# A nanobody against the helical face of an HPt domain protein

Target, an HPt domain-containing protein from unclassified Alphaproteobacteria: MQVRVSLGVFAMITASQVAEVELHEPAQEDEPAIFDLAHLRRYTLDDLPLQREILELFRVQVLDSVAKLRASCDDRSAWAMAAHTLKGSARCVGAFRLGRAAERAERNSETAEARARSAGRVAEAAVVTLAHLG

Starting nanobody: EVQLVESGGGLVQAGGSLRLFCAASGFTLSDSGVAWLRQAPGKRREWVALILPNGSADYADSVKDRFTISRDNAKNTVSLQMNSLKPEDTAIYFCARIDRRGRVLWGQGTQVTVSS

Modelled complex:
């Protein structure tokens, strides 16, 4: 079984108005920070072993979450759940850039084409976040 | 010895093509994600493409439809085919393996220079 893929698995107004806003999104300088370590330290009360454990659980699921979103592009309900879960996980640990990409993916879910575009943006944020965490 | 080694970089005229390779030794790429990133002089490192273990791929908007990432598990490599190259594609290109635990291993980078 599979699934081994714990890659991470797992494992965050009308649609046209939202799409118009996305088409006019500003340059990269308006993006949230990739990761906010102060946030994580506050929630874990500076408990270093707990911080490492939470980050490890998060790391393990990031690529699986990307894969799950891509697999859900034709299923709006599965897409919404996967995006919502990723948004929550990312915000919890302080991965705010990935959390914003997941939030946008959740909002921009009207068509399979919009979902596919959002999957690419989530993949970008995921890679940048994992590269940042090391 | 665990290494990730890029190759295939070089000098090419605008409109030309190059194929980069990312080869792993000491470990297997088949269960890992592999990303390409690039860094132009004076710029921050930016993402180019990702391929997942199942073969699914995603690309930065700036390279979509020009670049193709693919995986060859029998040769333990990932490649990046770069077509219709532009001067703004000039950068050092790095591959990064992201394992099942989300840990990143970087290659040393390979220079791509696109002249007009």
């Amino acid at each position: 079984m599979q699934v081994r893929v714990s890659l991470g698995v797992f494992a965050m107004i009308t649609a046209s108005q939202v799409a118009e806003v996305e088409l006019h999104e500003p340059a990269q300088e308006d993006e949230p920070a990739i990761f906010d370590l102060a946030h994580l330290r506050r929630y874990t009360l500076d408990d270093l072993p707990l911080q490492r454990e939470i980050l490890e659980l998060f790391r393990v699921q990031v690529l699986d979450s990307v894969a799950k979103l891509r697999a859900s592009c034709d299923d709006r309900s599965a897409w919404a759940m996967a995006a919502h879960t990723l948004k929550g996980s990312a915000r919890c640990v302080g991965a705010f850039r990935l959390g914003r990409a997941a939030e946008r993916a959740e909002r921009n879910s009207e068509t399979a084409e919009a979902r596919a575009r959002s999957a690419g943006r989530v993949a970008e944020a995921a890679v940048v976040t994992l590269a940042h965490l090391g | 010895e665990v290494q990730l080694v890029e190759s295939g970089g070089g000098l090419v005229q605008a409109g030309g093509s190059l194929r980069l390779f990312c080869a792993a030794s000491g470990f297997t790429l088949s269960d890992s994600g592999v990303a390409w990133l690039r860094q132009a002089p004076g710029k921050r490192r930016e993402w180019v493409a990702l391929i997942l273990p199942n073969g699914s791929a995603d690309y930065a908007d700036s390279v979509k439809d020009r670049f193709t990432i693919s995986r060859d598990n029998a040769k333990n490599t990932v490649s990046l085919q770069m077509n219709s190259l532009k001067p703004e594609d000039t950068a050092i290109y790095f591959c990064a393996r992201i394992d099942r635990r989300g840990r990143v291993l970087w290659g040393q980078g390979t220079q791509v220079t696109v002249s007009s």

The site is a helical surface where the target's Leu63, Ala67, Ala123, Val127 and Leu130 form a nonpolar patch, accompanied by charged Glu56, Arg59, Arg70 and Arg121. Numbering is sequential along each chain and follows no antibody scheme.

All structures here are predicted, and every outcome is inferred from them without measurement. Each candidate makes swaps in the template, the best binder so far.

## CDR3 and CDR2 along the helices

The first candidate is Asn54Asp + Arg100Thr + Val104Leu. Binder Asn54 has no steady partner, Arg100 grazes target Val60, and Val104 rests on target Leu130. The candidate is predicted to bind more tightly and becomes the template. Leu104 also reaches target Ala131, while the other two positions gain nothing. Leucine's longer reach may help, though the shift in charge could contribute too.

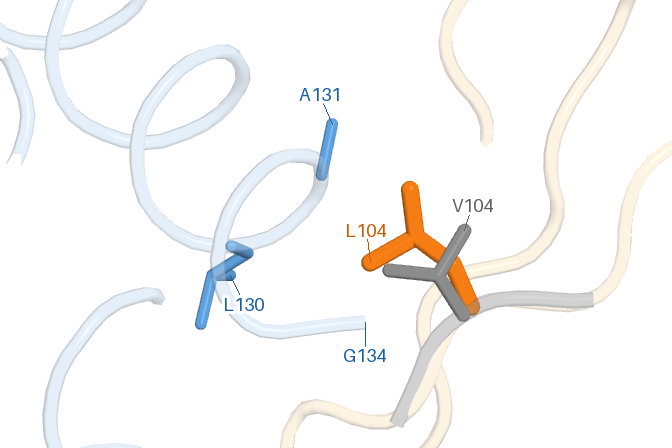
Val104Leu beside target Leu130 and Ala131, with the old side chain gray, the new one orange and target residues blue. Each close-up shows one of several predicted models, with close polar atoms joined by dashes; the description keeps to bonds found in a majority of the models.

Leu50Ile + Asp58Tyr + Thr100Gly alters a leucine lying on target Val127, an aspartate salt-bridged to target Arg70, and a threonine skimming target Val60. Much weaker binding is predicted, with no reliable placement of the nanobody. Tyrosine's bulk, isoleucine's branching or a looser CDR3 might each be responsible.

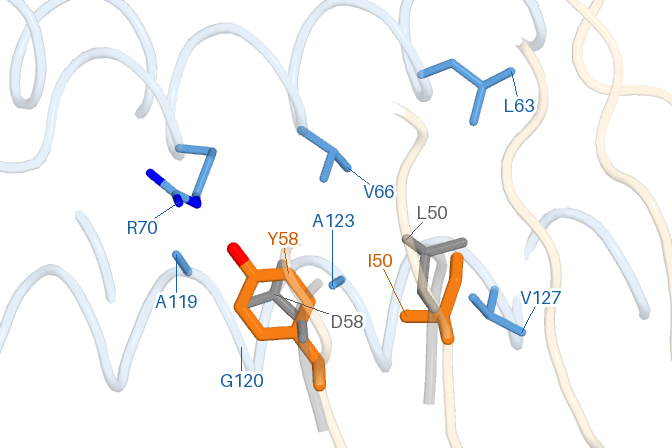
Asp58Tyr and Leu50Ile with target Arg70, Ala123 and Val127.

In Leu52Trp + Ala57Ser, the outgoing leucine covers target Leu63 and Ala67, and the alanine just reaches target Arg70. This pair is predicted to bind more weakly. Trp52 lies against target Val66 and Arg70 instead, and binder Ser56 gains a hydrogen bond to that arginine. However, binder Ala35 leaves target Val127 and Trp47 leaves target Ala123, suggesting that the large ring disturbs the central packing.

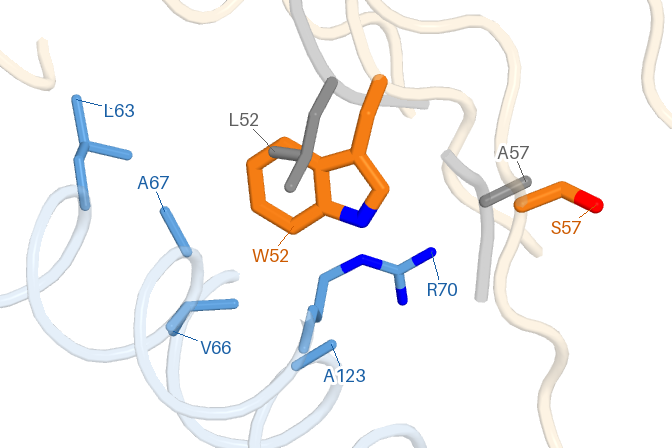
Leu52Trp and Ala57Ser near target Val66, Ala67 and Arg70.

Gly102Trp + Arg103Gln + Leu104Arg rewrites a stretch of CDR3. Gly102 brushes target Arg59 and Leu130, Arg103 pairs with target Glu56 while lying against Arg59, and Leu104 covers target Leu130 and Ala131. The set is predicted to be severely damaging. No trustworthy complex emerges, but placing a charge on nonpolar surface and removing a salt bridge are both plausible costs.

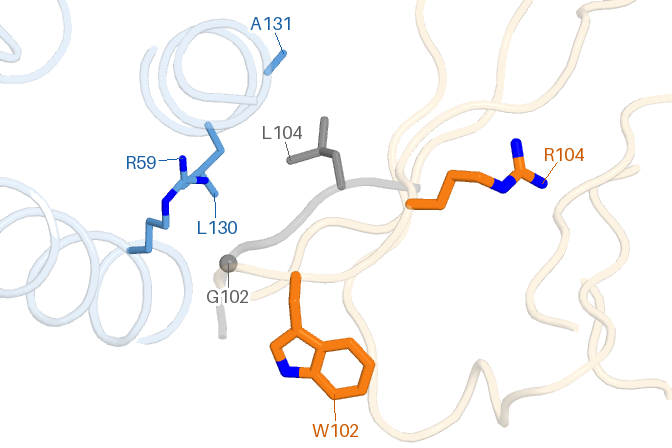
Gly102Trp and Leu104Arg laid onto the template's pose, with target Arg59, Leu130 and Ala131.

Asp58Thr + Ile98Val + Gly102Leu replaces the partner of target Arg70, an isoleucine spanning target Leu63 and Leu130, and the glycine near target Arg59. Binding is predicted to be far weaker, and the orientation is uncertain. Valine may cover less of the patch, or leucine may crowd the loop.

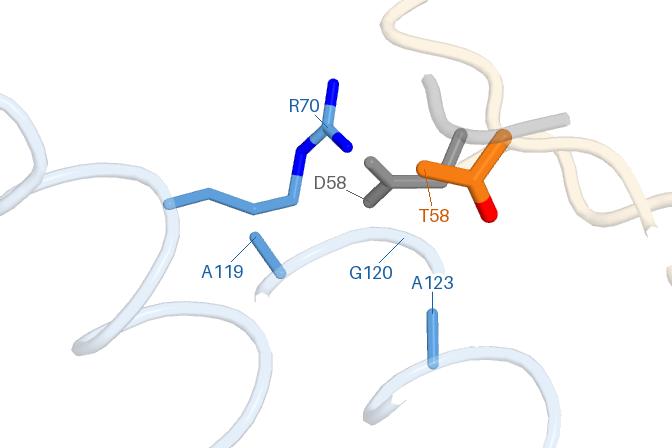
Asp58Thr among target Arg70, Gly120 and Ala123.

Thr100Trp + Gly102Gln enlarges two residues that make only glancing contact, the first with target Val60 and the second with target Arg59 and Leu130. The prediction is for much weaker binding, without a dependable pose. A light contact need not mean spare room, and glycine may allow a backbone turn that other residues resist.

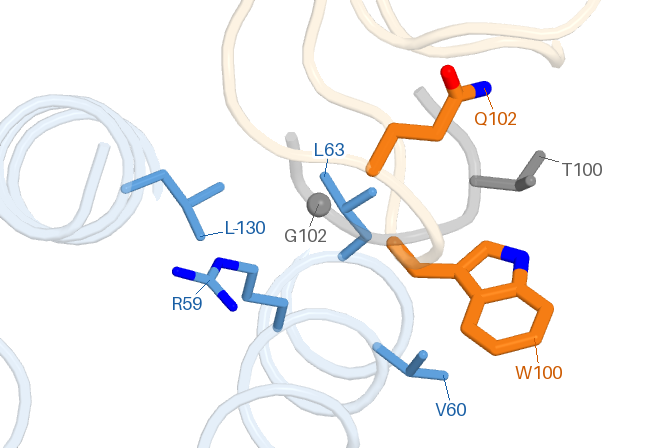
Thr100Trp and Gly102Gln beside target Arg59, Val60 and Leu130.

## CDR1 and the nonpolar patch

In Gly33Gln + Ile98Trp + Arg101His, the original glycine skims target Leu63, the isoleucine sits on target Leu63 and Leu130, and the arginine pairs with target Glu56. Together the swaps are predicted to be strongly damaging. The new contacts cannot be trusted, although two larger side chains might compete for space over target Leu63.

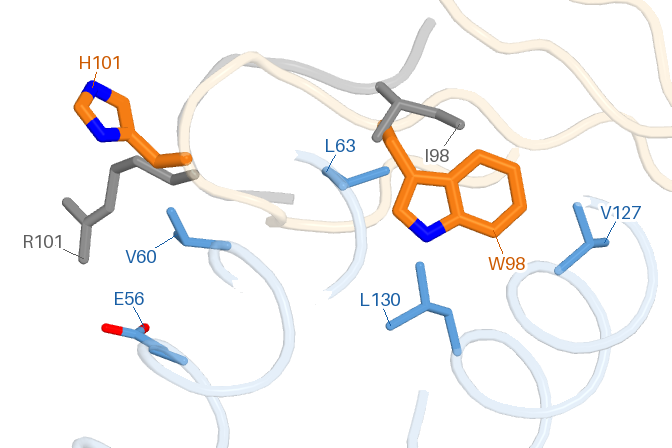
Ile98Trp and Arg101His with target Glu56, Leu63 and Leu130.

Ala35Asn + Leu52Ile + Leu104Arg changes nonpolar residues that meet, respectively, the target's Val127, its Leu63 and Ala67, and its Leu130 and Ala131. This candidate is predicted to bind much more weakly and finds no well-defined position. Asparagine and arginine probably pay to shed water here without finding polar partners.

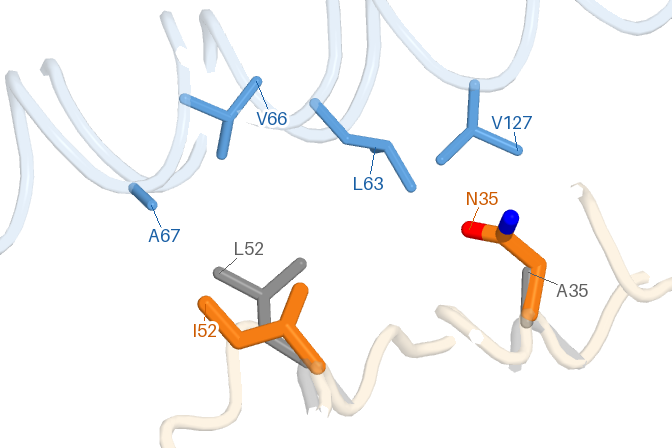
Leu52Ile and Ala35Asn laid onto the template's pose, with target Leu63, Ala67 and Val127.

## CDR2 around target Arg70

Ser32Asn + Asp58Val exchanges a serine with no steady contact and the aspartate that bridges to target Arg70 while touching target Gly120 and Ala123. The pair is predicted to be advantageous and enters the template.

Asn32 has no steady partner either. Val58 fits against target Arg70, Ala119 and Ala123. Binder Leu52 trades target Leu63 for Arg70, and the backbone of binder Ala57 hydrogen-bonds to that arginine. Packing and a hydrogen bond apparently can replace the salt bridge. Similarly shaped threonine may have fared differently because of its hydroxyl or its companion swaps.

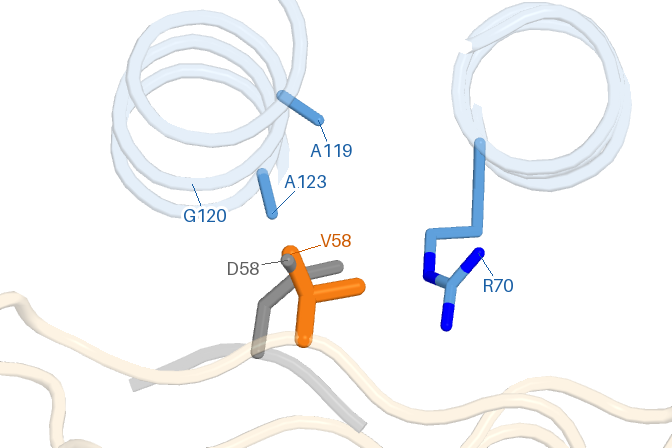
Asp58Val with target Arg70, Ala119 and Ala123.

Leu50His + Ser56Gly involves a leucine now lightly touching target Leu63, Val66 and Ala123, and a serine grazing target Arg70. Far weaker binding is predicted. His50 meets target Val127 and binder Asp54 gains a salt bridge to target Arg70, but Leu52 loses target Val66 and Ala67, and the Ala57 hydrogen bond disappears. The new ion pair seems a poor exchange for the earlier CDR2 fit.

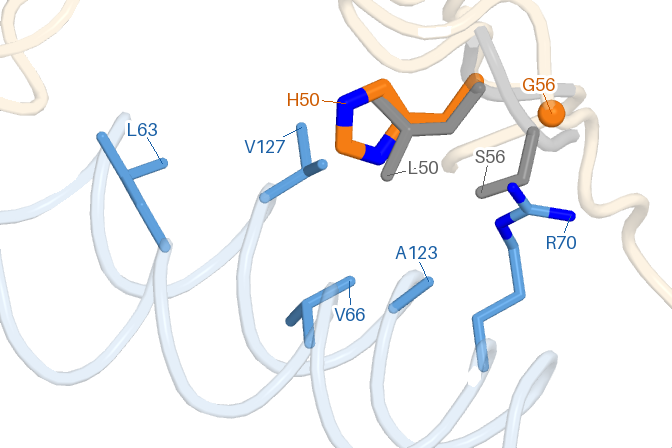
Leu50His and Ser56Gly near target Arg70, Ala123 and Val127.

## The loops over target Arg59 and Leu63

Ile98Gln + Gly102Phe replaces the isoleucine on target Leu63 and the glycine beside target Arg59 and Leu130. It is predicted to be highly damaging, leaving the arrangement of the complex in doubt. A polar amide probably suits the patch poorly, and the ring may not fit the loop.

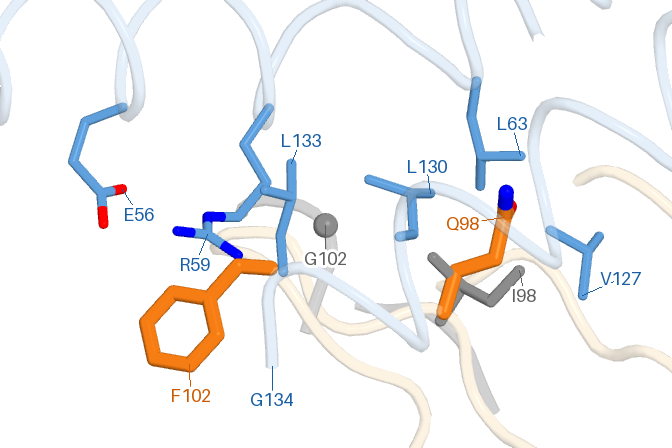
Ile98Gln and Gly102Phe laid onto the template's pose, with target Arg59, Leu63 and Leu130.

Gly33Phe + Arg101Ser changes the glycine that skims target Leu63 and the arginine salt-bridged to target Glu56. Tighter binding is predicted, and this becomes the template. Phe33 covers target Leu63 and Val66, while Ser101 only brushes target Arg59 and Val60. Binder Ala35 gives up target Val127, and Leu52 gives up target Val66. Burial of the ring plausibly outweighs these losses and the missing salt bridge, though neither swap is tested alone.

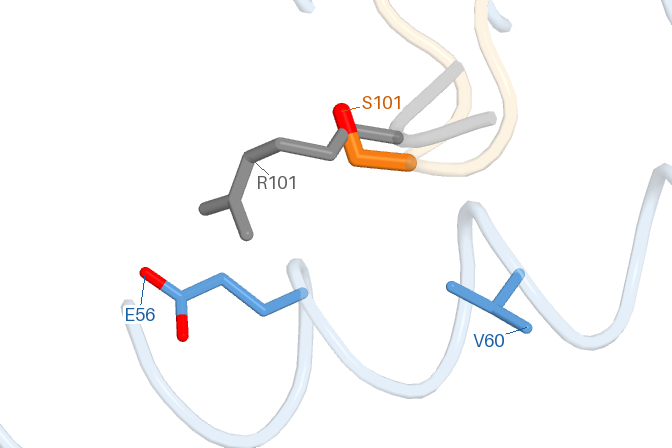
Arg101Ser beside target Glu56 and Val60.

In Tyr59Phe + Gly102Asp, both outgoing residues make faint contacts, the tyrosine with target Gly120 and the glycine with target Arg59, Leu63 and Leu130. The candidate is predicted to bind much more weakly, with no credible pose. Despite the nearby target arginine, aspartate may strain the loop or sit badly beside the leucines.

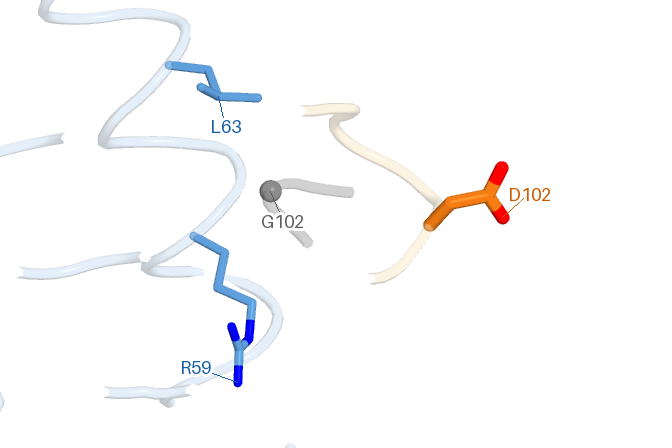
Gly102Asp laid onto the template's pose, with target Arg59 and Leu63.

Phe33His + Gly102Ala alters the ring on target Leu63 and Val66 and adds a methyl group to that same glycine. The predicted effect is strongly damaging. Ala102 presses against target Arg59, Leu63 and Leu130, adding a backbone hydrogen bond to the arginine. Yet His33 misses target Val66, and binder Leu52, Val58 and Ile98 lose target Arg70, Ala119 and Leu130, respectively. Even a methyl may displace its neighbours, or the more polar ring may be at fault.

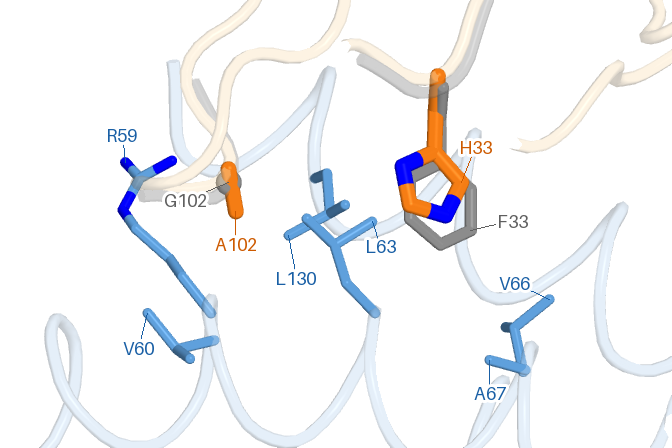
Gly102Ala and Phe33His with target Arg59, Leu63, Val66 and Leu130.

Phe33Trp + Ser101Arg enlarges the ring on target Leu63 and Val66 and replaces the serine grazing target Arg59 and Val60. Binding is predicted to be far weaker. Trp33 extends to target Ala126 and Val127, but Arg101 does not recover its salt bridge. Framework Leu37 loses target Val127, and Trp47 loses target Gly120 and Ala123, so the larger ring may prop the framework away from the helix.

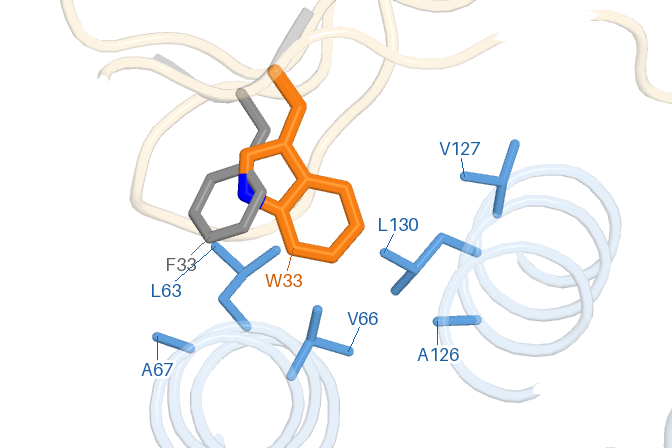
Phe33Trp among target Leu63, Val66, Ala126 and Val127.

## The whole interface

The best design carries Ser32Asn + Gly33Phe + Asn54Asp + Asp58Val + Arg100Thr + Arg101Ser + Val104Leu. It is predicted to bind much more tightly than the start, with a confidently modelled interface.

Its sequence: EVQLVESGGGLVQAGGSLRLFCAASGFTLSDNFVAWLRQAPGKRREWVALILPDGSAVYADSVKDRFTISRDNAKNTVSLQMNSLKPEDTAIYFCARIDTSGRLLWGQGTQVTVSS

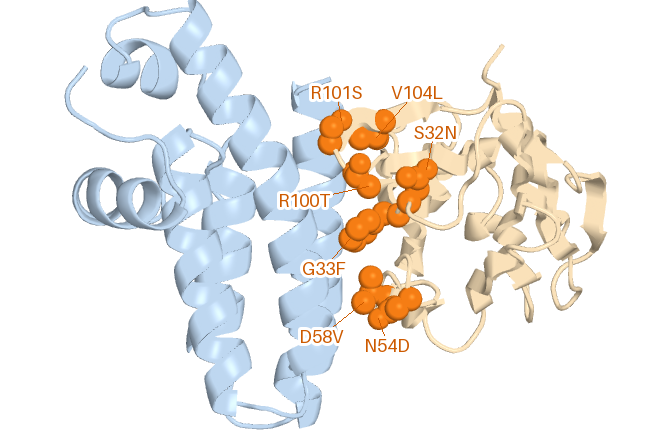
The final complex, with the target pale blue, the binder pale orange and side chains that differ from the start as orange spheres.

The predictions favor close nonpolar coverage of the target's helices. Binder Phe33 covers target Leu63 and Val66, Ile98 spans target Leu63 and Leu130, and Leu104 meets target Leu130 and Ala131. Binder Leu37, Trp47 and Leu50 gather on target Val127. Around target Arg70, the preferred binder residues are aliphatic Leu52 and Val58, supported by the Ala57 backbone hydrogen bond. Binder Asp61 keeps a salt bridge to target Arg121, whereas those from positions 58 and 101 appear dispensable.

The predictions disfavor polar or charged replacements at binder positions 33, 35, 50, 98 and 104, and tryptophan at 33, 52 or 98. They also favor keeping Gly102, since every candidate replacing it is predicted to bind far more weakly. All swaps come in combinations, so these preferences remain inferences about the individual positions.